The starting design is a 63-residue minibinder that lays one β-strand along a strand of its target, a thioesterase from Rhodospirillales, with loops and a helix making further contacts.

Target sequence: MSQPMNEQSPTIDTTRAETFRHWTPVTLRFSDQDSMGHINNVSYGAFVEAGRNAFVTQYLKPDTHPGIDFVLARVTIDFRAEMHYPGTIDVGTCIKRIGNSSITIGTGIFKDGVLHATAESTNVFIDLGTRKSCPVPADIRSELERLLIEAAGV

Starting binder sequence: LLEEFRERFDDEELAEAFEEEESDEDWEFVSNDPADVPSEPGTTLTFFFSDDGNVAVFRRPWR

Predicted structure:
């Protein structure tokens, strides 16, 4: 007996590497450590941003909408396992949700196949003329909807 | 404190998200400097950003 899955579990699970189609490799630097030898939370934010920026550049093509800005309002990070220098991490980035004027981008931070953190970032489209939020442009919304279906299909 | 971060965005969805963060009993304001906050397994941090580049950091255990 099978049931519809869409109400009970979110279709986007950022704890699974299979969820991600977009990957950004990042090489850990000595300066990413805190005095305890653990990767500090500022560096985790930078890793999330690296994946987000690469994703935005590749899929949203922001230069096609010069009167609109795309700004980061919030980042939420779940820390799951301590991470240590040295090495290379794999930052997975996906679309999780599309609002009227905002999108939620999901992130998974993996090192050697081990999940160390997950994140959500809330991003808002801003009309530069009014300096207020504006609806997601129609062509960008269409691309985001396609990407959302791809992430949900895993 | 959160009033100036909420004033950055008029989006109804974003304003509602800020209100949820404020009303969540488990969220604790920690710092305006992310460097002061450890990245401990089993915790969640939320960073809010203002136009001035200021950050407010909140913490909770995993849900």
């Amino acid at each position: 007996m099978s049931q519809p899955m869409n109400e009970q579990s979110p279709t986007i699970d950022t704890t699974r590497a299979e969820t991600f189609r977009h990957w950004t490799p990042v090489t850990l630097r000595f300066s990413d450590q805190d005095s305890m030898g653990h990767i500090n939370n500022v560096s985790y934010g930078a890793f999330v941003e690296a994946g987000r920026n690469a994703f935005v550049t590749q899929y949203l093509k922001p230069d096609t909408h010069p009167g609109i800005d795309f700004v980061l309002a919030r980042v939420t990070i779940d820390f799951r396992a301590e991470m240590h220098y040295p090495g290379t991490i794999d930052v997975g980035t996906c679309i999780k949700r599309i609002g009227n004027s905002s999108i939620t981008i999901g992130t998974g931070i993996f090192k050697d196949g081990v999940l160390h953190a997950t994140a959500e970032s809330t991003n808002v489209f801003i009309d530069l003329g009014t300096r207020k939020s504006c609806p997601v442009p129609a062509d960008i919304r269409s691309e985001l909807e396609r990407l959302l279906i791809e992430a949900a299909g895993v | 404190l959160l009033e100036e971060f909420r004033e950055r965005f008029d989006d109804e969805e974003l304003a509602e998200a800020f209100e949820e963060e404020e009303s969540d009993e488990d969220w604790e304001f920690v710092s305006n400097d992310p460097a002061d906050v450890p990245s401990e397994p089993g915790t969640t941090l939320t960073f809010f950003f203002s136009d001035d580049g200021n950050v407010a950091v909140f913490r909770r255990p995993w849900r």

Binder residues Gly42 to Phe49 form backbone hydrogen bonds with target Phe79, Ile77, Val75 and Ala73. At one end of this pairing, binder Ser39 and Pro41 meet target Tyr44, Ala81 and Glu82; at the other, binder Phe9, Asp10 and Glu13 reach target Val124, Lys132 and Asn100. All structures are predictions, and effects on binding are computed from them, not measured. Every mutation is in the binder, and each mutant is compared with its parent, the best design so far.

In Asp11→Ser/Glu21→Ser, the original aspartate grazes target Ser101 and Ser102, and the glutamate forms a salt bridge with target Arg74. The pair is predicted to be neutral and is not kept. Neither serine makes a lasting contact, suggesting that the salt bridge is dispensable.

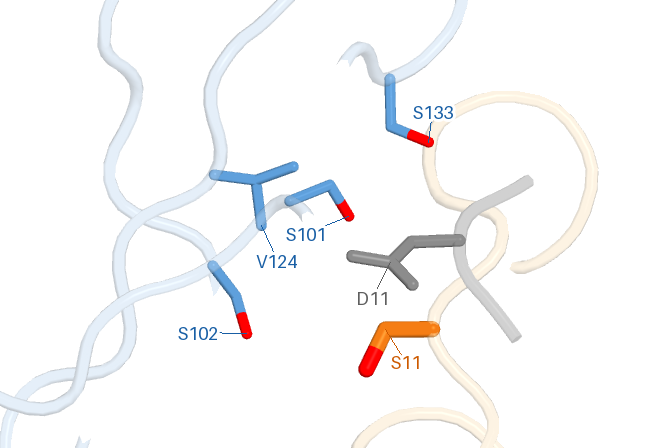
Asp11→Ser (old side chain gray, new orange) beside target Ser101, Ser102, Val124 and Ser133 (blue). Only one of the repeated predictions is pictured each time, with dashes for its possible hydrogen bonds; the text counts only contacts that most of the models share.

Asp11→Glu/Ala17→Val lengthens the same aspartate and enlarges an alanine that brushes target Arg74. It is predicted to be tolerated, without gain. Val17 rests on target Ala73 and its backbone bonds to Arg74, but binder Phe9 leaves target Val71 and Ile126, so gains and losses may cancel.

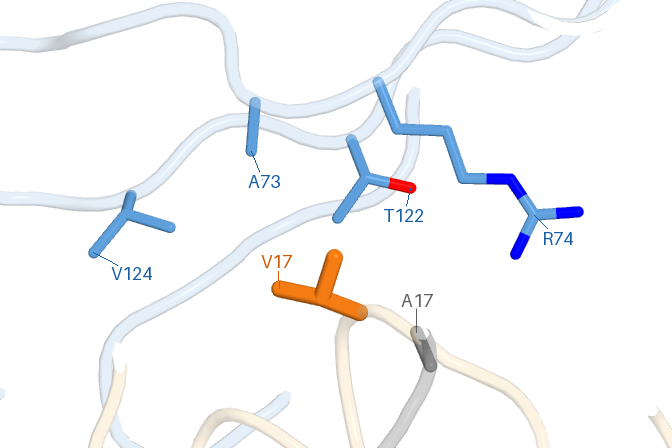
Ala17→Val beside target Ala73 and Arg74.

Pro41→Val/Phe49→Lys replaces a proline against target Ala81 and Glu82 and a ring covering target Leu72, Arg74 and Val75. The computed effect is neutral, and the parent stays. Val41 adds target Arg80, while Lys49 keeps the backbone bond and gains a salt bridge to target Glu49. Either gain could offset the lost aromatic packing.

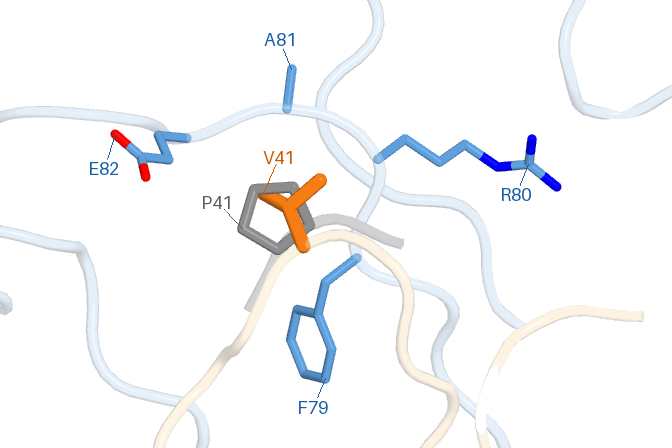
Pro41→Val beside target Arg80, Ala81 and Glu82.

Glu13→Asp/Pro41→Arg alters that proline and a glutamate contacting target Gly99 and Asn100. It is predicted to be harmless but is not retained. Asp13 bonds to target Ser102 instead, and Arg41 lies against target Arg80 and Ala81, apparently an even exchange.

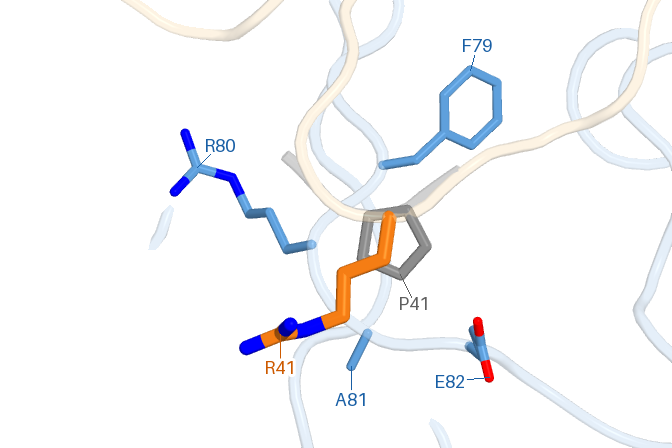
Pro41→Arg beside target Arg80 and Ala81.

Asp11→Ser/Ser39→Arg/Phe49→Asn changes the loosely held aspartate, the strand's ring at Leu72 of the target, and a serine that bonds to the target Ile39 backbone beside Tyr44 and Phe79. It is predicted to be deleterious. No reliable pose emerges, so crowding by arginine and lost nonpolar packing are only possible explanations.

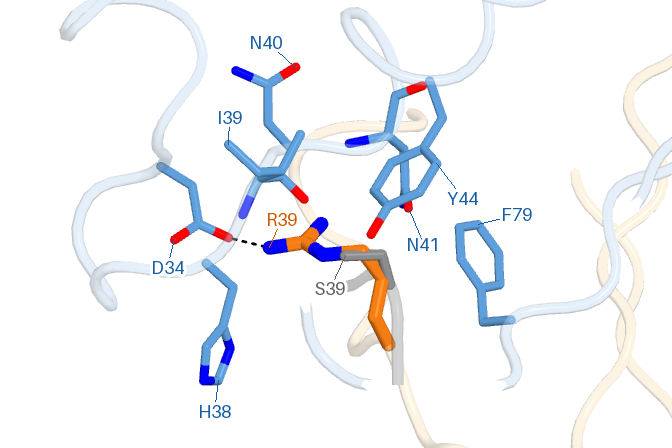
Ser39→Arg beside target Ile39, Asn41, Tyr44 and Phe79.

In Leu14→Val/Gly42→Ala, the leucine skims target Ala73, Thr122 and Val124, and the glycine pairs with target Phe79. The mutant is predicted to be neutral and is set aside. Val14 remains peripheral and Ala42 keeps the backbone bond, implying room for a methyl group.

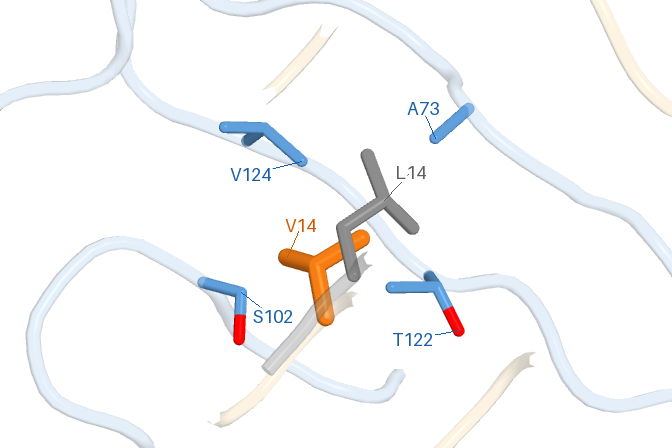
Leu14→Val beside target Ala73, Ser102, Thr122 and Val124.

Leu14→Val/Ala35→Phe/Leu45→Glu repeats that valine, enlarges an alanine near target Val42, and replaces a leucine packed against target Asn41 and Phe79. It is computed to be unfavorable. The complex cannot be modelled with confidence; a charge facing target Phe79 may be costly, as may the added ring.

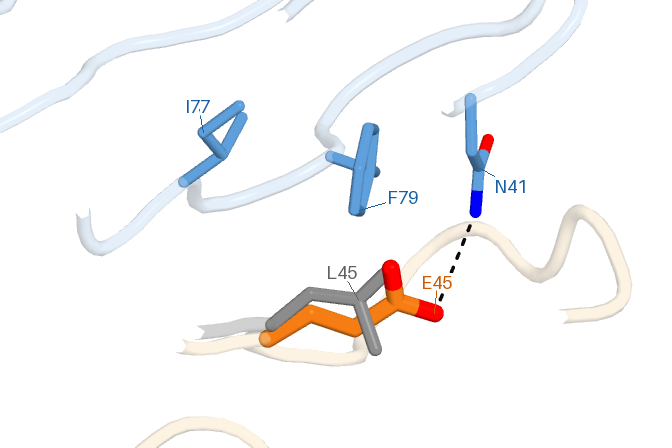
Leu45→Glu beside target Asn41, Ile77 and Phe79.

Phe47→Thr removes a mid-strand ring lying on target Val75 and Ile77. It is predicted to be beneficial, and this mutant becomes the parent. Thr47 keeps only the backbone bond to Val75, while binder Asp11 gains a hydrogen bond to target Ser102. Lost packing does not explain a gain, but a small, β-branched residue may suit the paired strand better.

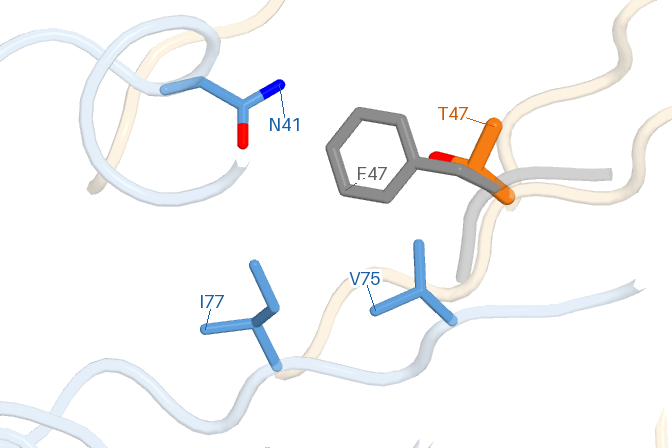
Phe47→Thr beside target Asn41, Val75 and Ile77.

Leu1→Ser/Phe49→Ile changes a terminal residue with no regular partner and the ring now covering target Leu72, Ala73 and Val75. It is predicted to be harmful. Ile49 keeps the backbone bond but packs against Leu72 alone, and binder Phe9 loses target Val71, Val124 and Ile126. Thinner nonpolar contact in this parent may be responsible.

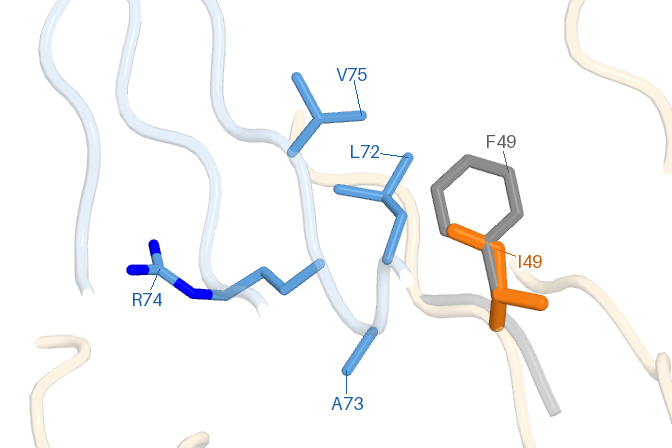
Phe49→Ile beside target Leu72, Ala73 and Val75.

Asp11→Pro/Phe49→Asp replaces the same ring and an aspartate now bonded to target Ser101 and Ser102. It is predicted to be strongly deleterious, with no dependable pose. Proline cannot make those side-chain bonds and aspartate poorly matches a nonpolar patch, so either could contribute.

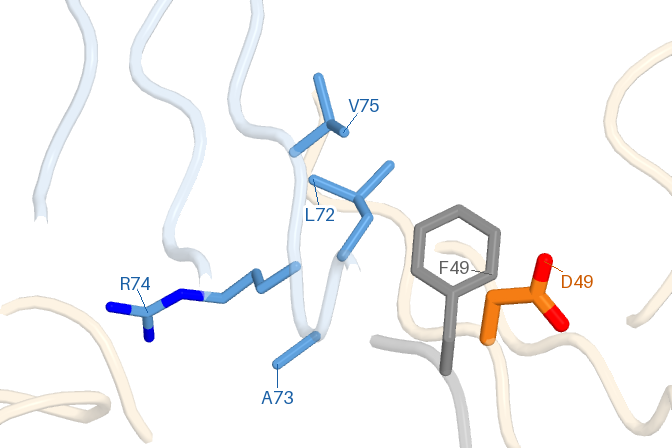
Phe49→Asp beside target Leu72, Ala73 and Val75.

In Asp11→Glu/Ala17→Glu/Pro34→Gln, the old residues respectively bond to those two serines, touch target Arg74 and make a backbone bond to target Asn41. The combination is computed to be unfavorable. Glu17 forms salt bridges with target Arg74 and Arg97, but Glu11 holds only Ser101, Gln34 disengages, and binder Phe9 loses packing. The new charge pairs seemingly fail to compensate.

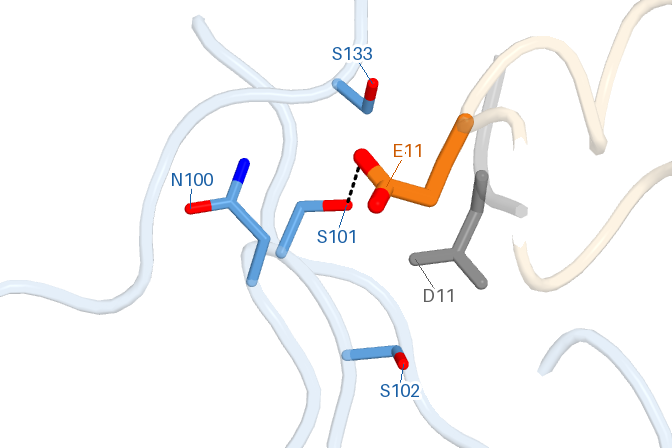
Asp11→Glu beside target Ser101, Ser102 and Ser133.

Thr44→Pro/Phe49→Lys replaces a threonine bonded to target Asp78 and the ring over target Leu72. It is predicted to be severely damaging, and the binder cannot be placed reliably. Since Lys49 is tolerated in an earlier combination, suspicion falls on proline, which lacks an amide hydrogen and tends to distort strands.

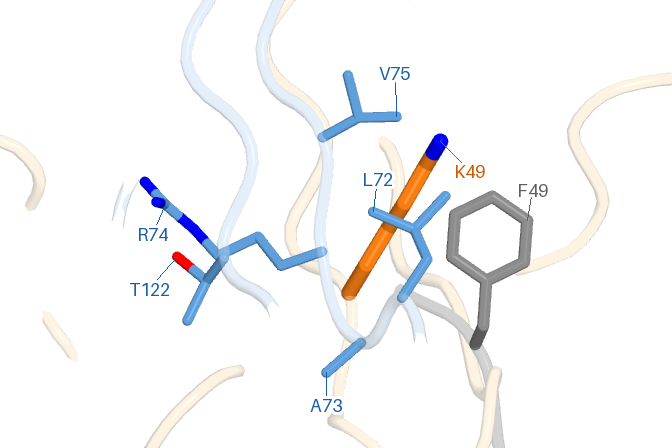
Phe49→Lys, laid onto the parent's pose, beside target Leu72, Ala73 and Val75.

Pro34→Thr alters the loop residue whose backbone bonds to target Asn41. It is predicted to be deleterious. Thr34 preserves that bond, although binder Asp11 loses target Ser102. Local contacts offer no explanation; proline's rigidity may help shape the loop.

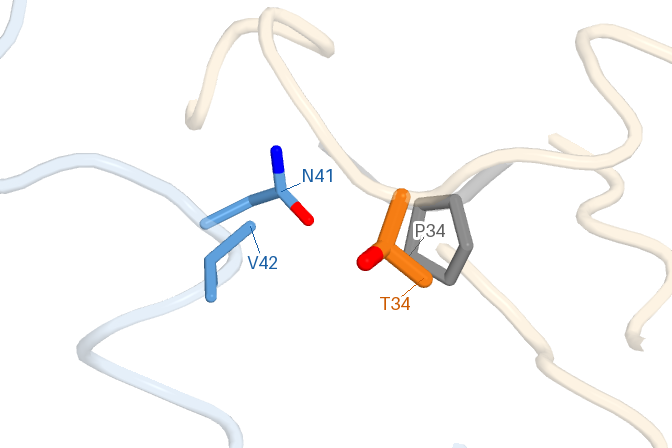
Pro34→Thr beside target Asn41 and Val42.

Asp11→Asn/Glu21→Val/Pro41→Val changes the partner of target Ser101 and Ser102, the salt bridge to target Arg74, and the proline on target Ala81 and Glu82. It is predicted to be highly advantageous and becomes the parent. Asn11 bonds to target Ser101 and Ser133, and binder Phe9 pairs its backbone with Ser133. Val21 scarcely reaches Arg74, while Val41 adds target Arg80. Closer engagement of Ser133 is a plausible cause, but no mutation's share is isolated.

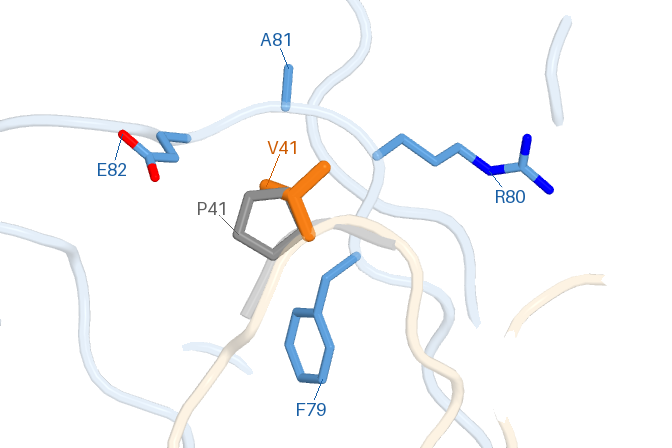
Pro41→Val beside target Arg80, Ala81 and Glu82.

Leu14→Val/Phe49→Ile shrinks two residues that both touch target Ala73, the ring also covering Leu72, Arg74 and Val75. The pair is computed to be favorable and is carried forward. Both new residues retain Ala73, Ile49 keeps Leu72, and binder Asp10 gains a salt bridge to target Lys132 and a bond to the Ser133 backbone. Each mutation appears earlier without benefit, so the gain probably depends on their combination or on the changed parent.

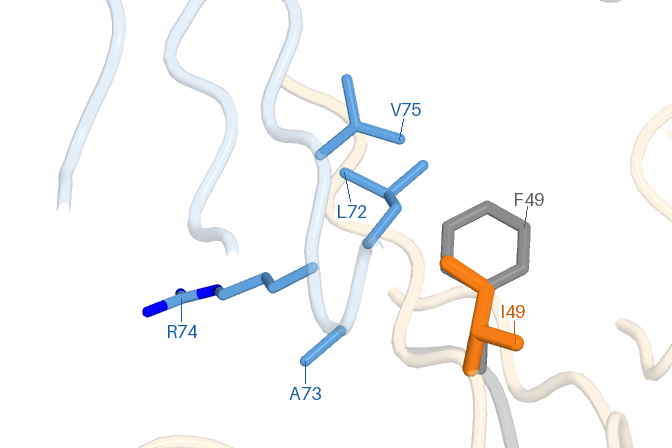
Phe49→Ile beside target Leu72, Ala73, Arg74 and Val75.

Ser39→Ala deletes the hydroxyl that bonds to the target Ile39 backbone. It is predicted to be neutral, and serine stays. Ala39 nestles against target Asn41, Tyr44 and Phe79, suggesting that a compact fit matters more here than the hydrogen bond.

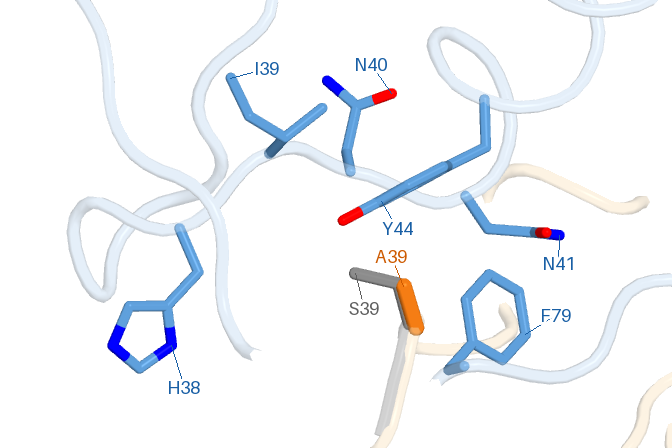
Ser39→Ala beside target Ile39, Asn41, Tyr44 and Phe79.

Ala35→Val/Ser39→Met/Thr46→Tyr enlarges that serine, the alanine near target Val42, and a threonine bonded to target Arg74 and Thr76. It is predicted to be very harmful. Val35 meets Val42, Met39 extends to target Glu82, and Tyr46 leans on Arg74, but the bonds to target Ile39 and Thr76 vanish, as does binder Asp10's salt bridge. The extra bulk may shift the binder away from its polar anchors.

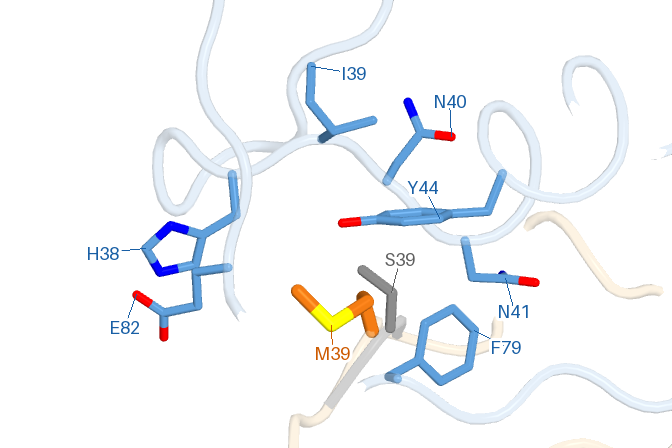
Ser39→Met beside target Asn41, Tyr44, Phe79 and Glu82.

Asn11→Thr/Ile49→Met replaces an asparagine contacting target Ser101, Val124 and Ser133 and an isoleucine on target Leu72 and Ala73. It is computed to be strongly unfavorable. Met49 adds target Val75 and binder Phe9 regains packing, yet Thr11 makes only glancing contact and binder Asp10 releases target Lys132. Loosening of this polar loop may outweigh the packing, though either mutation could cause it.

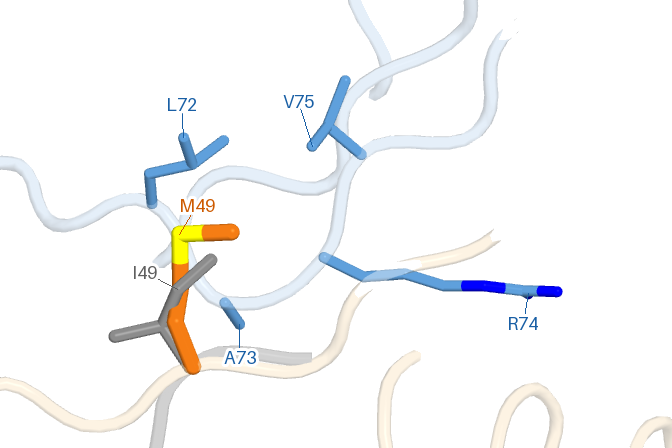
Ile49→Met beside target Leu72, Ala73 and Val75.

Thr47→Met changes a residue whose only contact is its backbone bond to target Val75. It is predicted to be damaging. Met47 keeps the bond and adds packing against Val75, as phenylalanine does, which supports the inference that a compact strand-forming residue counts for more here than nonpolar contact.

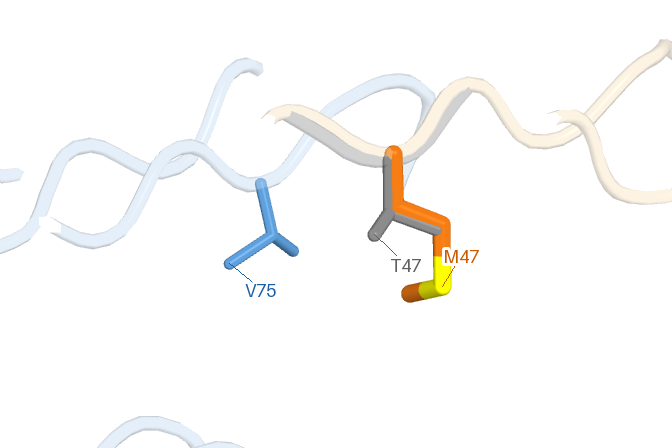
Thr47→Met beside target Val75.

The best design overall carries Asp11→Asn/Leu14→Val/Glu21→Val/Pro41→Val/Phe47→Thr/Phe49→Ile. It is predicted to be far more favorable than the start, and its interface is modelled with confidence.

Final binder sequence: LLEEFRERFDNEEVAEAFEEVESDEDWEFVSNDPADVPSEVGTTLTTFISDDGNVAVFRRPWR

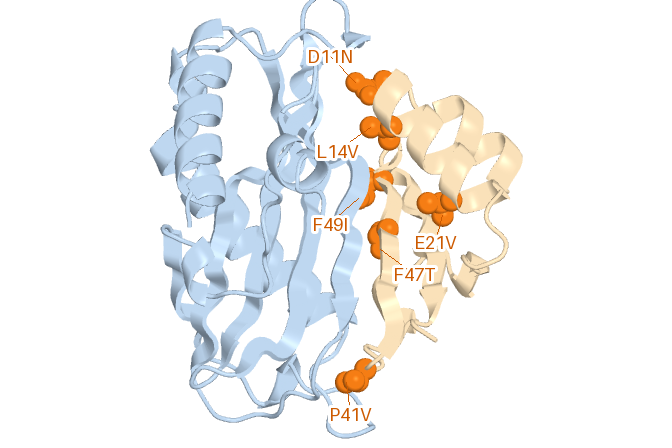
The final complex, with the target pale blue, the binder pale orange and side chains that differ from the start as orange spheres.

The predictions favor a binder whose residues 42 to 49 pair with the target strand from Phe79 to Ala73. Along the binder strand they favor threonines at 44 and 46 to bond with target Asp78, Thr76 and Arg74, leucine at 45 against target Phe79, and threonine over larger nonpolar residues at 47. Binder position 49 suits phenylalanine or isoleucine against target Leu72, depending on the surrounding sequence.

At one end of the strand, the favored binder keeps Pro34, a small residue at 39 beside target Tyr44, and Val41 and Trp62 against target Arg80, although position 41 appears permissive. At the other, it uses Asp10, Asn11 and Glu13 to engage target Lys132, Ser133, Ser101 and Ser102, with Val14 on target Ala73. A salt bridge to target Arg74 appears unnecessary. The predictions disfavor replacing binder Pro34 and, on evidence from combined mutations only, proline within the strand, acidic residues at 45 or 49, bulk at 39, and packing gained at the expense of the polar loop contacts.